Engineer: The target is methylmalonyl-CoA epimerase from Bacillales: MNLQLFGPSAKLHHIGLAVNQIDSQYLDQEEITEDPIQRVKVGFVSIADASIELIQPLNDQSPIHNSLKKGNKFVHLCFEVDDIHESLSCAESHQFKVIQQPVPAAAFANRKIAWVYHREWGLFELLERDRTI

The starting design is an 88-residue minibinder: QRLSEKEFLKDISASGSGLMVQNPKGLQSGKVIDRYLDLLHDEYTKAKAKKGGKKLSKAQLDALMERVFKKVAAEAEAAEDEDDEDDQ

Computed backbone of the complex, before any changes:
């Protein structure tokens, strides 16, 4: 059964995983983005055909530091969608709460992201599909 | 009286800061996210009532969200210490 929670255009974009430190064997400094607002460092790798966002604490004040001590590795799934507003309406019809309306994301060349939360399914990111024409 | 969930979510989701999403990344427990949203709902209702039903400014909302997040994080730390006693 294919659940169309975010509409028919949704495709998995990446999986976010919390790590204590991004291994320098896989990513150079230039490939790591620091986010002082989120207090994290992020970098992308592939595992087979899956894109993985590795999320490291920026400093001792990072909010993911405590989750890592407790062994919580999984952070979120991100789905790329054609029309982010239609996908948000679709998510709301499936009992998702919109906790962040679409905002430009610098990590994705100002493509818009939104965050939705479902009590049973958890936290999800929606990413506006790039239209390069 | 507490704001409706729809009105509450509409008001807080328009902040544009992303602070809620980024802070909950470190607290990936559904219980913690549920607690954060519940507490923020109550605090936002009170703050809006003090403004005569007017929305908080972006700066006021961001500050409120940060305070609520820190309180929830402190509660999660305290609950960790109590787990030893609950095991007997």
């Amino acid at each position: 059964m294919n659940l169309q929670l975010f509409g028919p255009s949704a495709k998995l974009h990446h999986i976010g995983l919390a790590v204590n430190q991004i291994d320098s064997q896989y990513l150079d400094q230039e490939e790591i983005t620091e986010d002082p607002i989120q207090r994290v460092k992020v970098g992308f790798v592939s595992i087979a055909d899956a894109s993985i966002e590795l999320i490291q604490p920026l400093n001792d004040q990072s909010p993911i530091h405590n989750s890592l001590k407790k062994g919580n590795k999984f952070v979120h799934l991100c789905f790329e969608v054609d029309d982010i507003h239609e996908s948000l309406s679709c998510a709301e019809s499936h009992q998702f709460k919109v906790i962040q309306q679409p905002v430009p994301a610098a990590a994705f060349a100002n493509r818009k992201i939104a965050w939705v939360y479902h009590r049973e399914w958890g936290l999800f990111e929606l990413l506006e599909r790039d239209r390069t024409i | 009286q507490r704001l409706s969930e729809k009105e509450f979510l509409k008001d807080i989701s328009a902040s544009g800061s992303g602070l809620m999403v980024q802070n909950p990344k470190g607290l990936q427990s559904g219980k913690v996210i549920d607690r954060y949203l519940d507490l923020l709902h109550d605090e936002y209702t009170k703050a809006k009532a003090k403004k005569g039903g007017k929305k908080l400014s972006k700066a006021q909302l961001d500050a409120l969200m940060e305070r609520v997040f820190k309180k929830v994080a402190a509660e999660a730390e305290a609950a960790e210490d109590e787990d030893d006693e609950d095991d007997q």

How does it sit?

Analyst: All structures and outcomes here are model predictions, not experimental results. The binder's first helix follows the target's strand from Lys97 to Ile99, with binder Glu5 forming a salt bridge to that lysine and binder Ser13 making a backbone hydrogen bond to target Gln101. The second helix meets target Ile37, Gln38, Ile99, Gln100 and Trp115. The third gathers around target Tyr117 and Arg119, and the fourth reaches target Pro63.

Engineer: With that as the baseline, what is your verdict on changing the binder's glutamate 5 to tryptophan and leucine 37 to lysine?

Analyst: Very unfavourable; predicted binding falls sharply, with no reliable placement. Glu5 loses the charge that pairs with target Lys97, while a charge replaces the greasy Leu37 against target Tyr117. Either could be responsible.

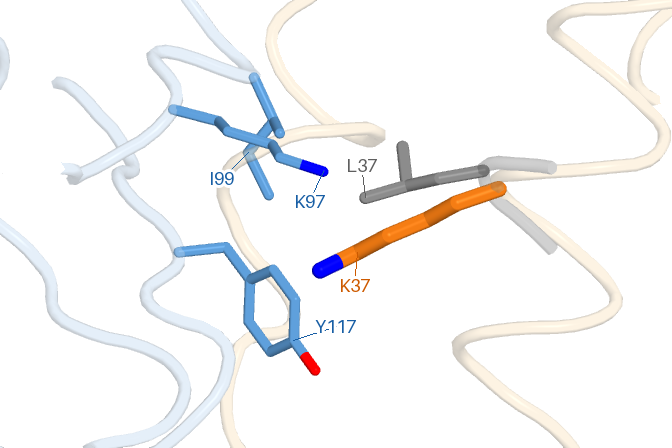
Leucine 37 to lysine, overlaid on the earlier pose near target Lys97, Ile99 and Tyr117, with the old side chain gray, the new orange and target residues blue. Each close-up shows one of several predicted models, with close polar atoms joined by dashes; the text goes by what most predictions agree on, which may be fewer bonds.

Engineer: Say we change glutamate 5 to arginine and glutamine 22 to alanine. Gain, loss or no real change?

Analyst: A predicted loss, and the docking is uncertain. Arginine may repel target Lys97, and alanine has little with which to replace Gln22's contact with target Ile37 and Gln38.

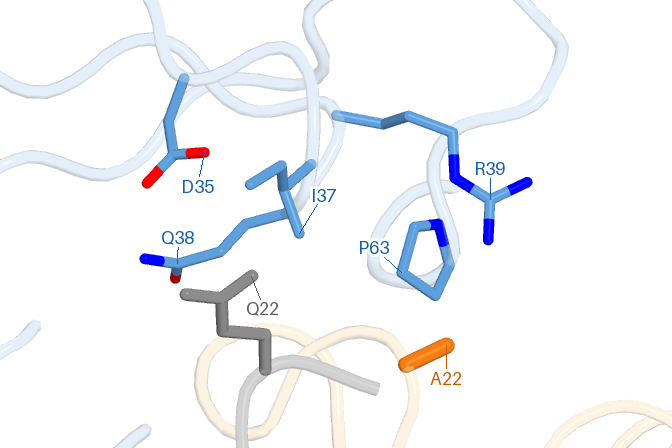
Glutamine 22 to alanine, overlaid on the earlier pose near target Ile37, Gln38 and Arg39.

Engineer: With valine 21 to isoleucine and leucine 37 to isoleucine, does the binder become less sticky?

Analyst: Yes, less sticky in the model, which finds no convincing fit. In the baseline, Val21 rests against target Gln100 and Leu37 against target Tyr117. Both positions stay hydrophobic, so shape may be the problem.

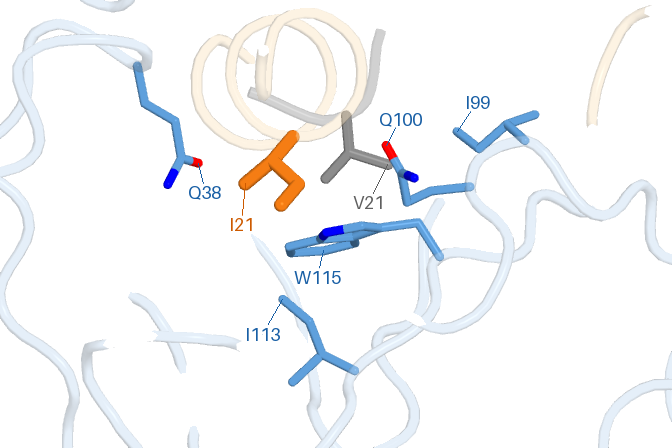
Valine 21 to isoleucine, near target Ile99, Gln100 and Trp115.

Engineer: Could glycine 30 to serine and phenylalanine 69 to tyrosine cost some grip?

Analyst: No, the predicted grip tightens. Ser30, in the third helix, keeps the backbone hydrogen bond to target Tyr117 and adds one to the backbone of target Arg119. Tyr69 only grazes target Pro63, where phenylalanine sat snugly, and binder Glu80 gains a salt bridge to target Lys70. The serine's bond is a plausible contributor, though the trial doesn't isolate it. Both changes enter the baseline.

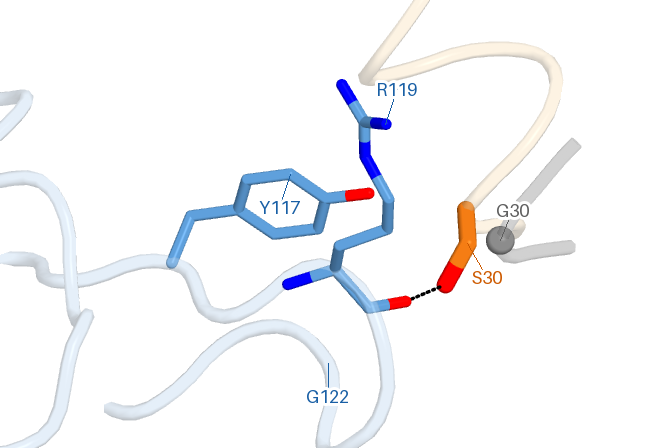
Glycine 30 to serine, near target Tyr117 and Arg119.

Engineer: Categorise glycine 26 to alanine with aspartate 86 to glutamate: affinity-enhancing, reducing or neutral?

Analyst: Affinity-reducing, as computed. Position 26, in the second helix, loses its faint contact with target Pro63, and position 86 stays unengaged. These contacts explain little of the drop.

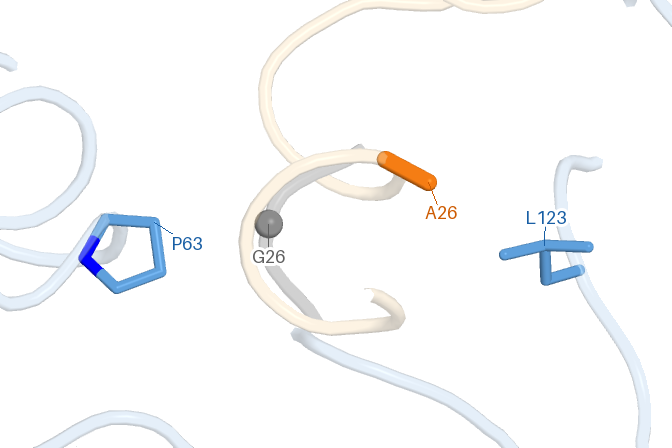
Glycine 26 to alanine, near target Pro63 and Leu123.

Engineer: Is the effect of serine 17 to histidine and leucine 19 to tyrosine positive, negative or null?

Analyst: Essentially null for predicted affinity. Tyr19 trades a light touch on target Ile37 for packing and hydrogen bonding with target Arg39, while loop position 17 loses its slight contact with target Gln100. The baseline stands.

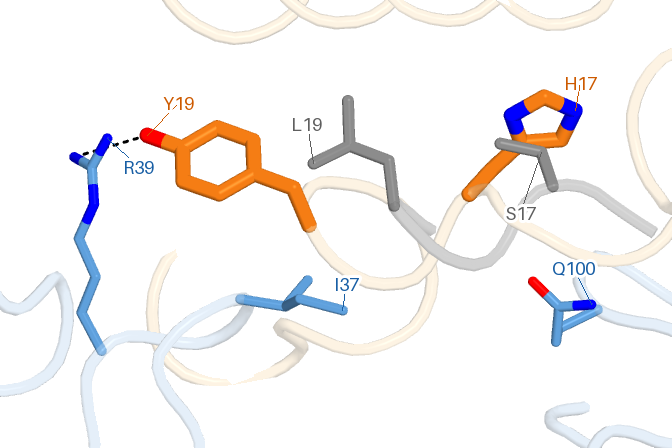
Leucine 19 to tyrosine and serine 17 to histidine, near target Ile37, Arg39 and Gln100.

Engineer: Your verdict on glutamine 28 to proline and serine 30 to glycine?

Analyst: Unfavourable; predicted binding goes down. Proline cannot make the hydrogen bond from loop residue Gln28 to target Ser67, and glycine gives up the bond to target Arg119's backbone. Both polar links may matter.

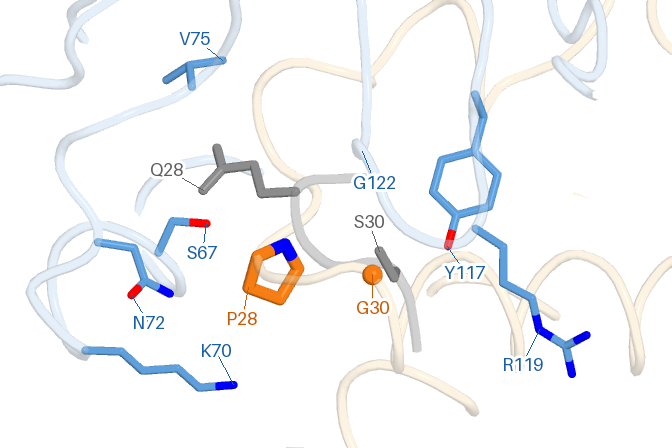
Glutamine 28 to proline and serine 30 to glycine, near target Ser67, Asn72, Tyr117 and Arg119.

Engineer: Say we change glutamate 5 to aspartate and serine 13 to alanine. Gain or loss?

Analyst: A large predicted loss, with no dependable docking. Aspartate keeps the charge but may be too short for target Lys97. Alanine removes the hydroxyl where Ser13 nestles against target Val98, Ile99 and Gln100. The two effects can't be separated.

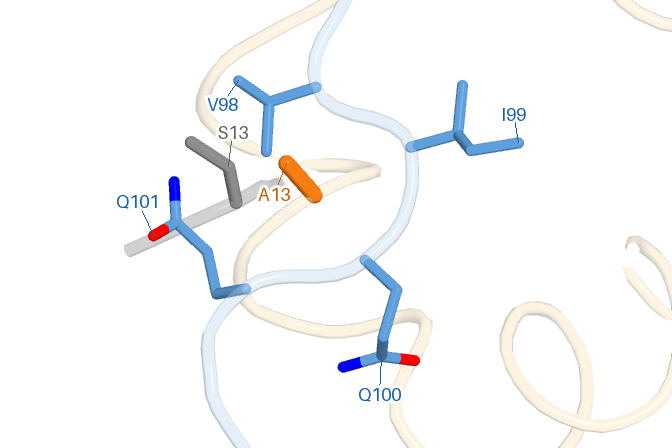
Serine 13 to alanine, near target Val98, Ile99, Gln100 and Gln101.

Engineer: Is the binder less sticky with methionine 20 to valine and methionine 65 to glutamate?

Analyst: Yes, far less by prediction, and its placement becomes doubtful. Valine may not reach target Ile99 as the long, flexible Met20 does. Met65 makes no lasting target contact, so a charge there might instead disturb the binder's own fold.

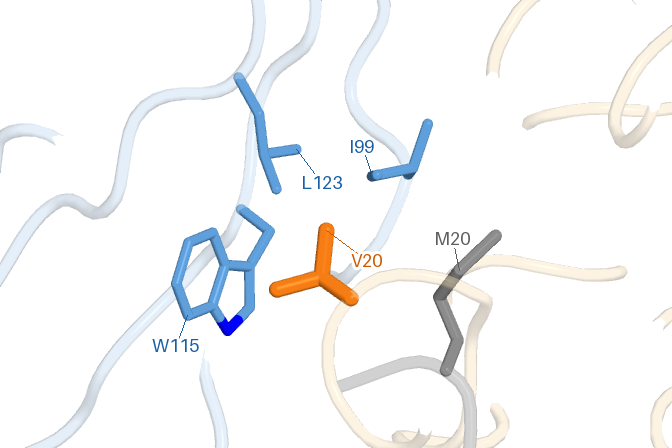
Methionine 20 to valine, overlaid on the earlier pose near target Ile99, Trp115 and Leu123.

Engineer: Could glutamine 28 to arginine and leucine 37 to valine loosen the grip?

Analyst: Yes, the modelled grip loosens greatly, leaving no trustworthy pose. Arginine may fit poorly where Gln28 bonds to target Ser67, and valine may fall short of target Ile99 and Tyr117, which Leu37 spans in this baseline.

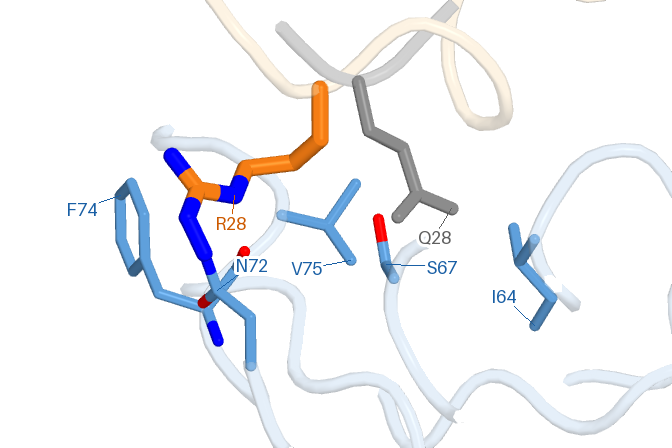
Glutamine 28 to arginine, near target Ser67, Asn72 and Phe74.

Engineer: How would you categorise serine 13 to asparagine with glutamate 80 to aspartate?

Analyst: Predicted to be affinity-reducing. Asn13 hydrogen-bonds to target Gln101 but loses serine's backbone pairing and close fit along the strand. The shorter Asp80 still touches target Lys70, without the salt bridge. Binder Leu9 also leaves target Lys97, and new backbone bonds from binder Leu19 and Met20 to target Ile99 apparently don't compensate.

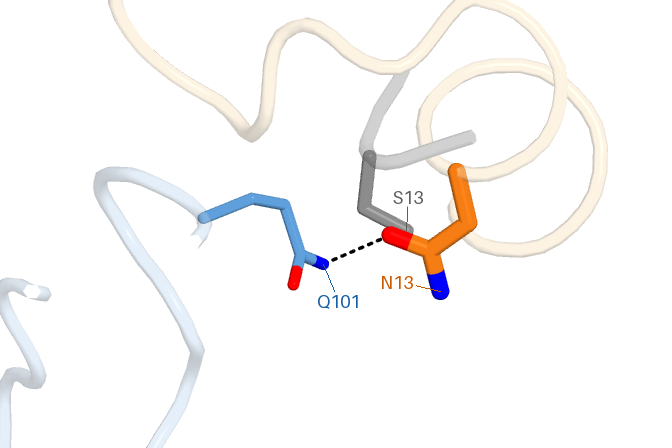
Serine 13 to asparagine beside target Gln101, with the old binder overlaid on the new pose.

Engineer: Is proline 24 to histidine with lysine 25 to isoleucine positive, negative or null?

Analyst: Negative for computed affinity. Pro24's contact with target Trp115 goes, as do Lys25's packing against target Gln38, Ile55 and Val75 and its salt bridge to target Glu53. The replacements merely brush target Pro63 and Leu123. The binder moves, and its Ser30 and Asp34 lose their hold on target Tyr117.

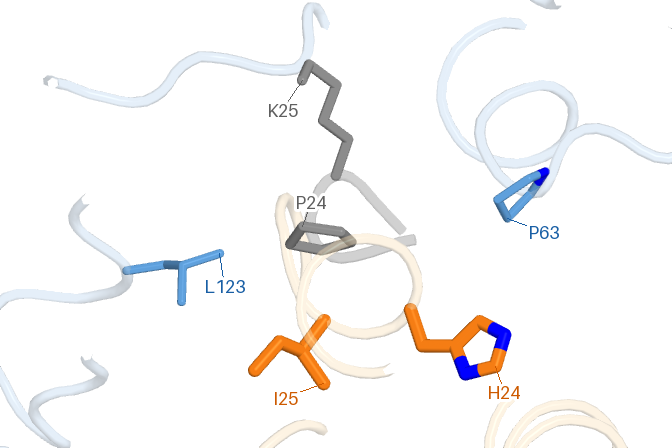
Lysine 25 to isoleucine and proline 24 to histidine near target Pro63 and Leu123, with the old binder overlaid on the new pose.

Engineer: What verdict would you give proline 24 to valine with glycine 26 to alanine?

Analyst: Very favourable; predicted binding rises sharply. The binder reseats, with Val24 against target Ile99 and Leu123, and Ala26 against target Pro63 and Ile64. Binder Gly18 and Gln22 gain hydrogen bonds to the backbone of target Ile37 and Gln38 respectively, though binder Lys25 loses its salt bridge. Replacing proline and glycine may also steady the second helix. Ala26 featured in an earlier losing trial, so its value probably depends on context. Both changes join the baseline.

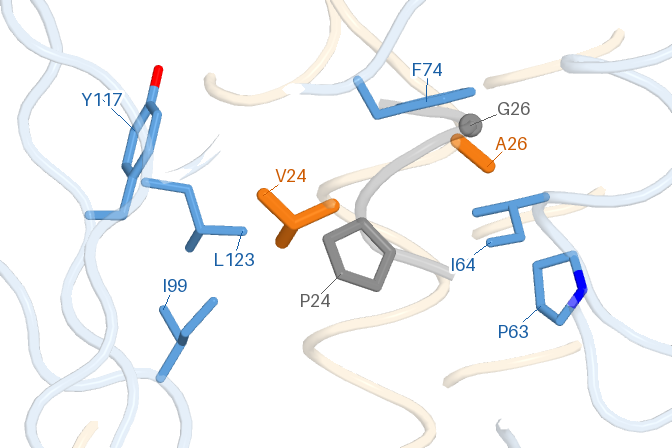
Proline 24 to valine and glycine 26 to alanine near target Pro63, Ile64, Ile99 and Leu123, with the old binder overlaid on the new pose.

Engineer: Say we change threonine 45 to serine and aspartate 86 to glutamate. Gain or loss?

Analyst: No real change is predicted. Both are conservative swaps at positions that don't engage the target before or after. The baseline stays.

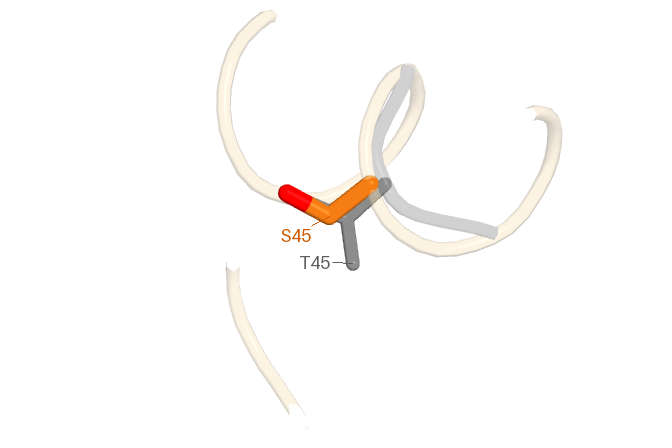
Threonine 45 to serine, with no target residue close enough to draw.

Engineer: Do alanine 14 to serine and lysine 25 to methionine make it less sticky?

Analyst: No, about equally sticky in the model. Position 14 still just skims target Gln101. Lys25 now lies against target Phe74, Trp115 and Leu123, and methionine keeps those contacts while adding target Ile64. Hydrogen bonds appear elsewhere, but binder Asp62 loses its salt bridge to target Arg39. Neither change is kept.

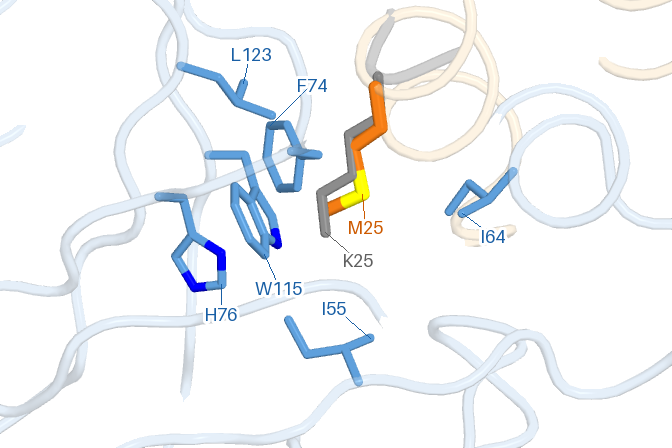
Lysine 25 to methionine, near target Ile64, Phe74, Trp115 and Leu123.

Engineer: Could lysine 10 to alanine and lysine 25 to leucine cost some grip?

Analyst: Yes, the predicted grip loosens a great deal. Position 10 stays clear of the target. Leu25 touches target Val75 and Leu123 but loses target Phe74 and Trp115, and the bonds from binder Gly18 and Gln22 to the target's backbone go. Branching may suit this spot poorly, though the alanine could contribute.

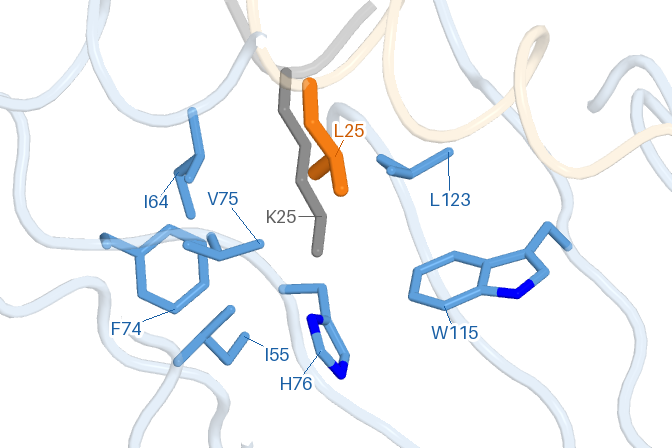
Lysine 25 to leucine, near target Phe74, Val75, Trp115 and Leu123.

Engineer: Categorise lysine 25 to methionine with lysine 55 to proline.

Analyst: Affinity-neutral, as modelled. Met25 again keeps lysine's hydrophobic neighbours and adds target Ile64, while loop position 55 stays out of contact. This suggests that a long, unbranched chain matters more at 25 than charge. The baseline holds.

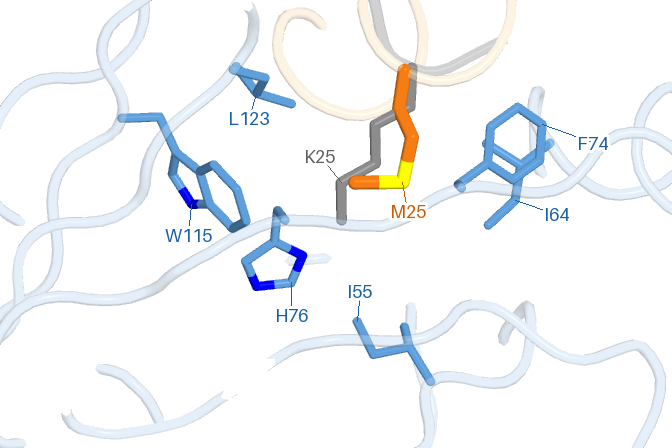
Lysine 25 to methionine, near target Ile64, Phe74, Trp115 and Leu123.

Engineer: Which design comes out best overall?

Analyst: The one carrying proline 24 to valine, glycine 26 to alanine, glycine 30 to serine and phenylalanine 69 to tyrosine. It is predicted to bind far better than the start, with a confidently modelled interface: QRLSEKEFLKDISASGSGLMVQNVKALQSSKVIDRYLDLLHDEYTKAKAKKGGKKLSKAQLDALMERVYKKVAAEAEAAEDEDDEDDQ

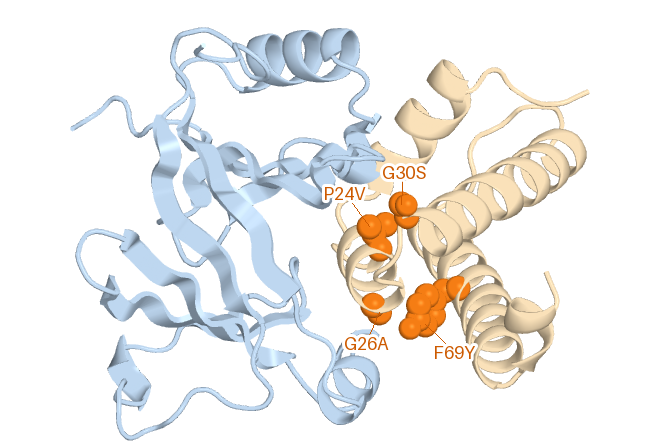
The whole final complex, with the target pale blue, the binder pale orange and side chains that differ from the start as orange spheres.

Engineer: So what does this target want from a binder?

Analyst: The predictions favour a second helix that fills the hydrophobic surface formed by target Pro63, Ile64, Phe74, Ile99, Trp115 and Leu123. That means methionine at binder position 20, compact valines at 21 and 24, alanine at 26 alongside Val24, and a long, unbranched lysine or methionine at 25. Binder Ile33 and Leu37 cover target Tyr117, with the small Ser30 against target Arg119.

Around that core they favour polar anchors: binder Ser13 against the target's strand, binder Gln22 and Gln28 bonding to its backbone, and the binder's acidic Glu5, Asp34, Asp62 and Glu77 facing target Lys97, Arg119, Arg39 and Lys70 respectively.

They argue against branched residues at binder position 25, shortening Met20, or replacing Glu5, Ser13, Gln28 or Leu37, even with close relatives. Because every change comes paired with another, each of those single-position preferences remains an inference.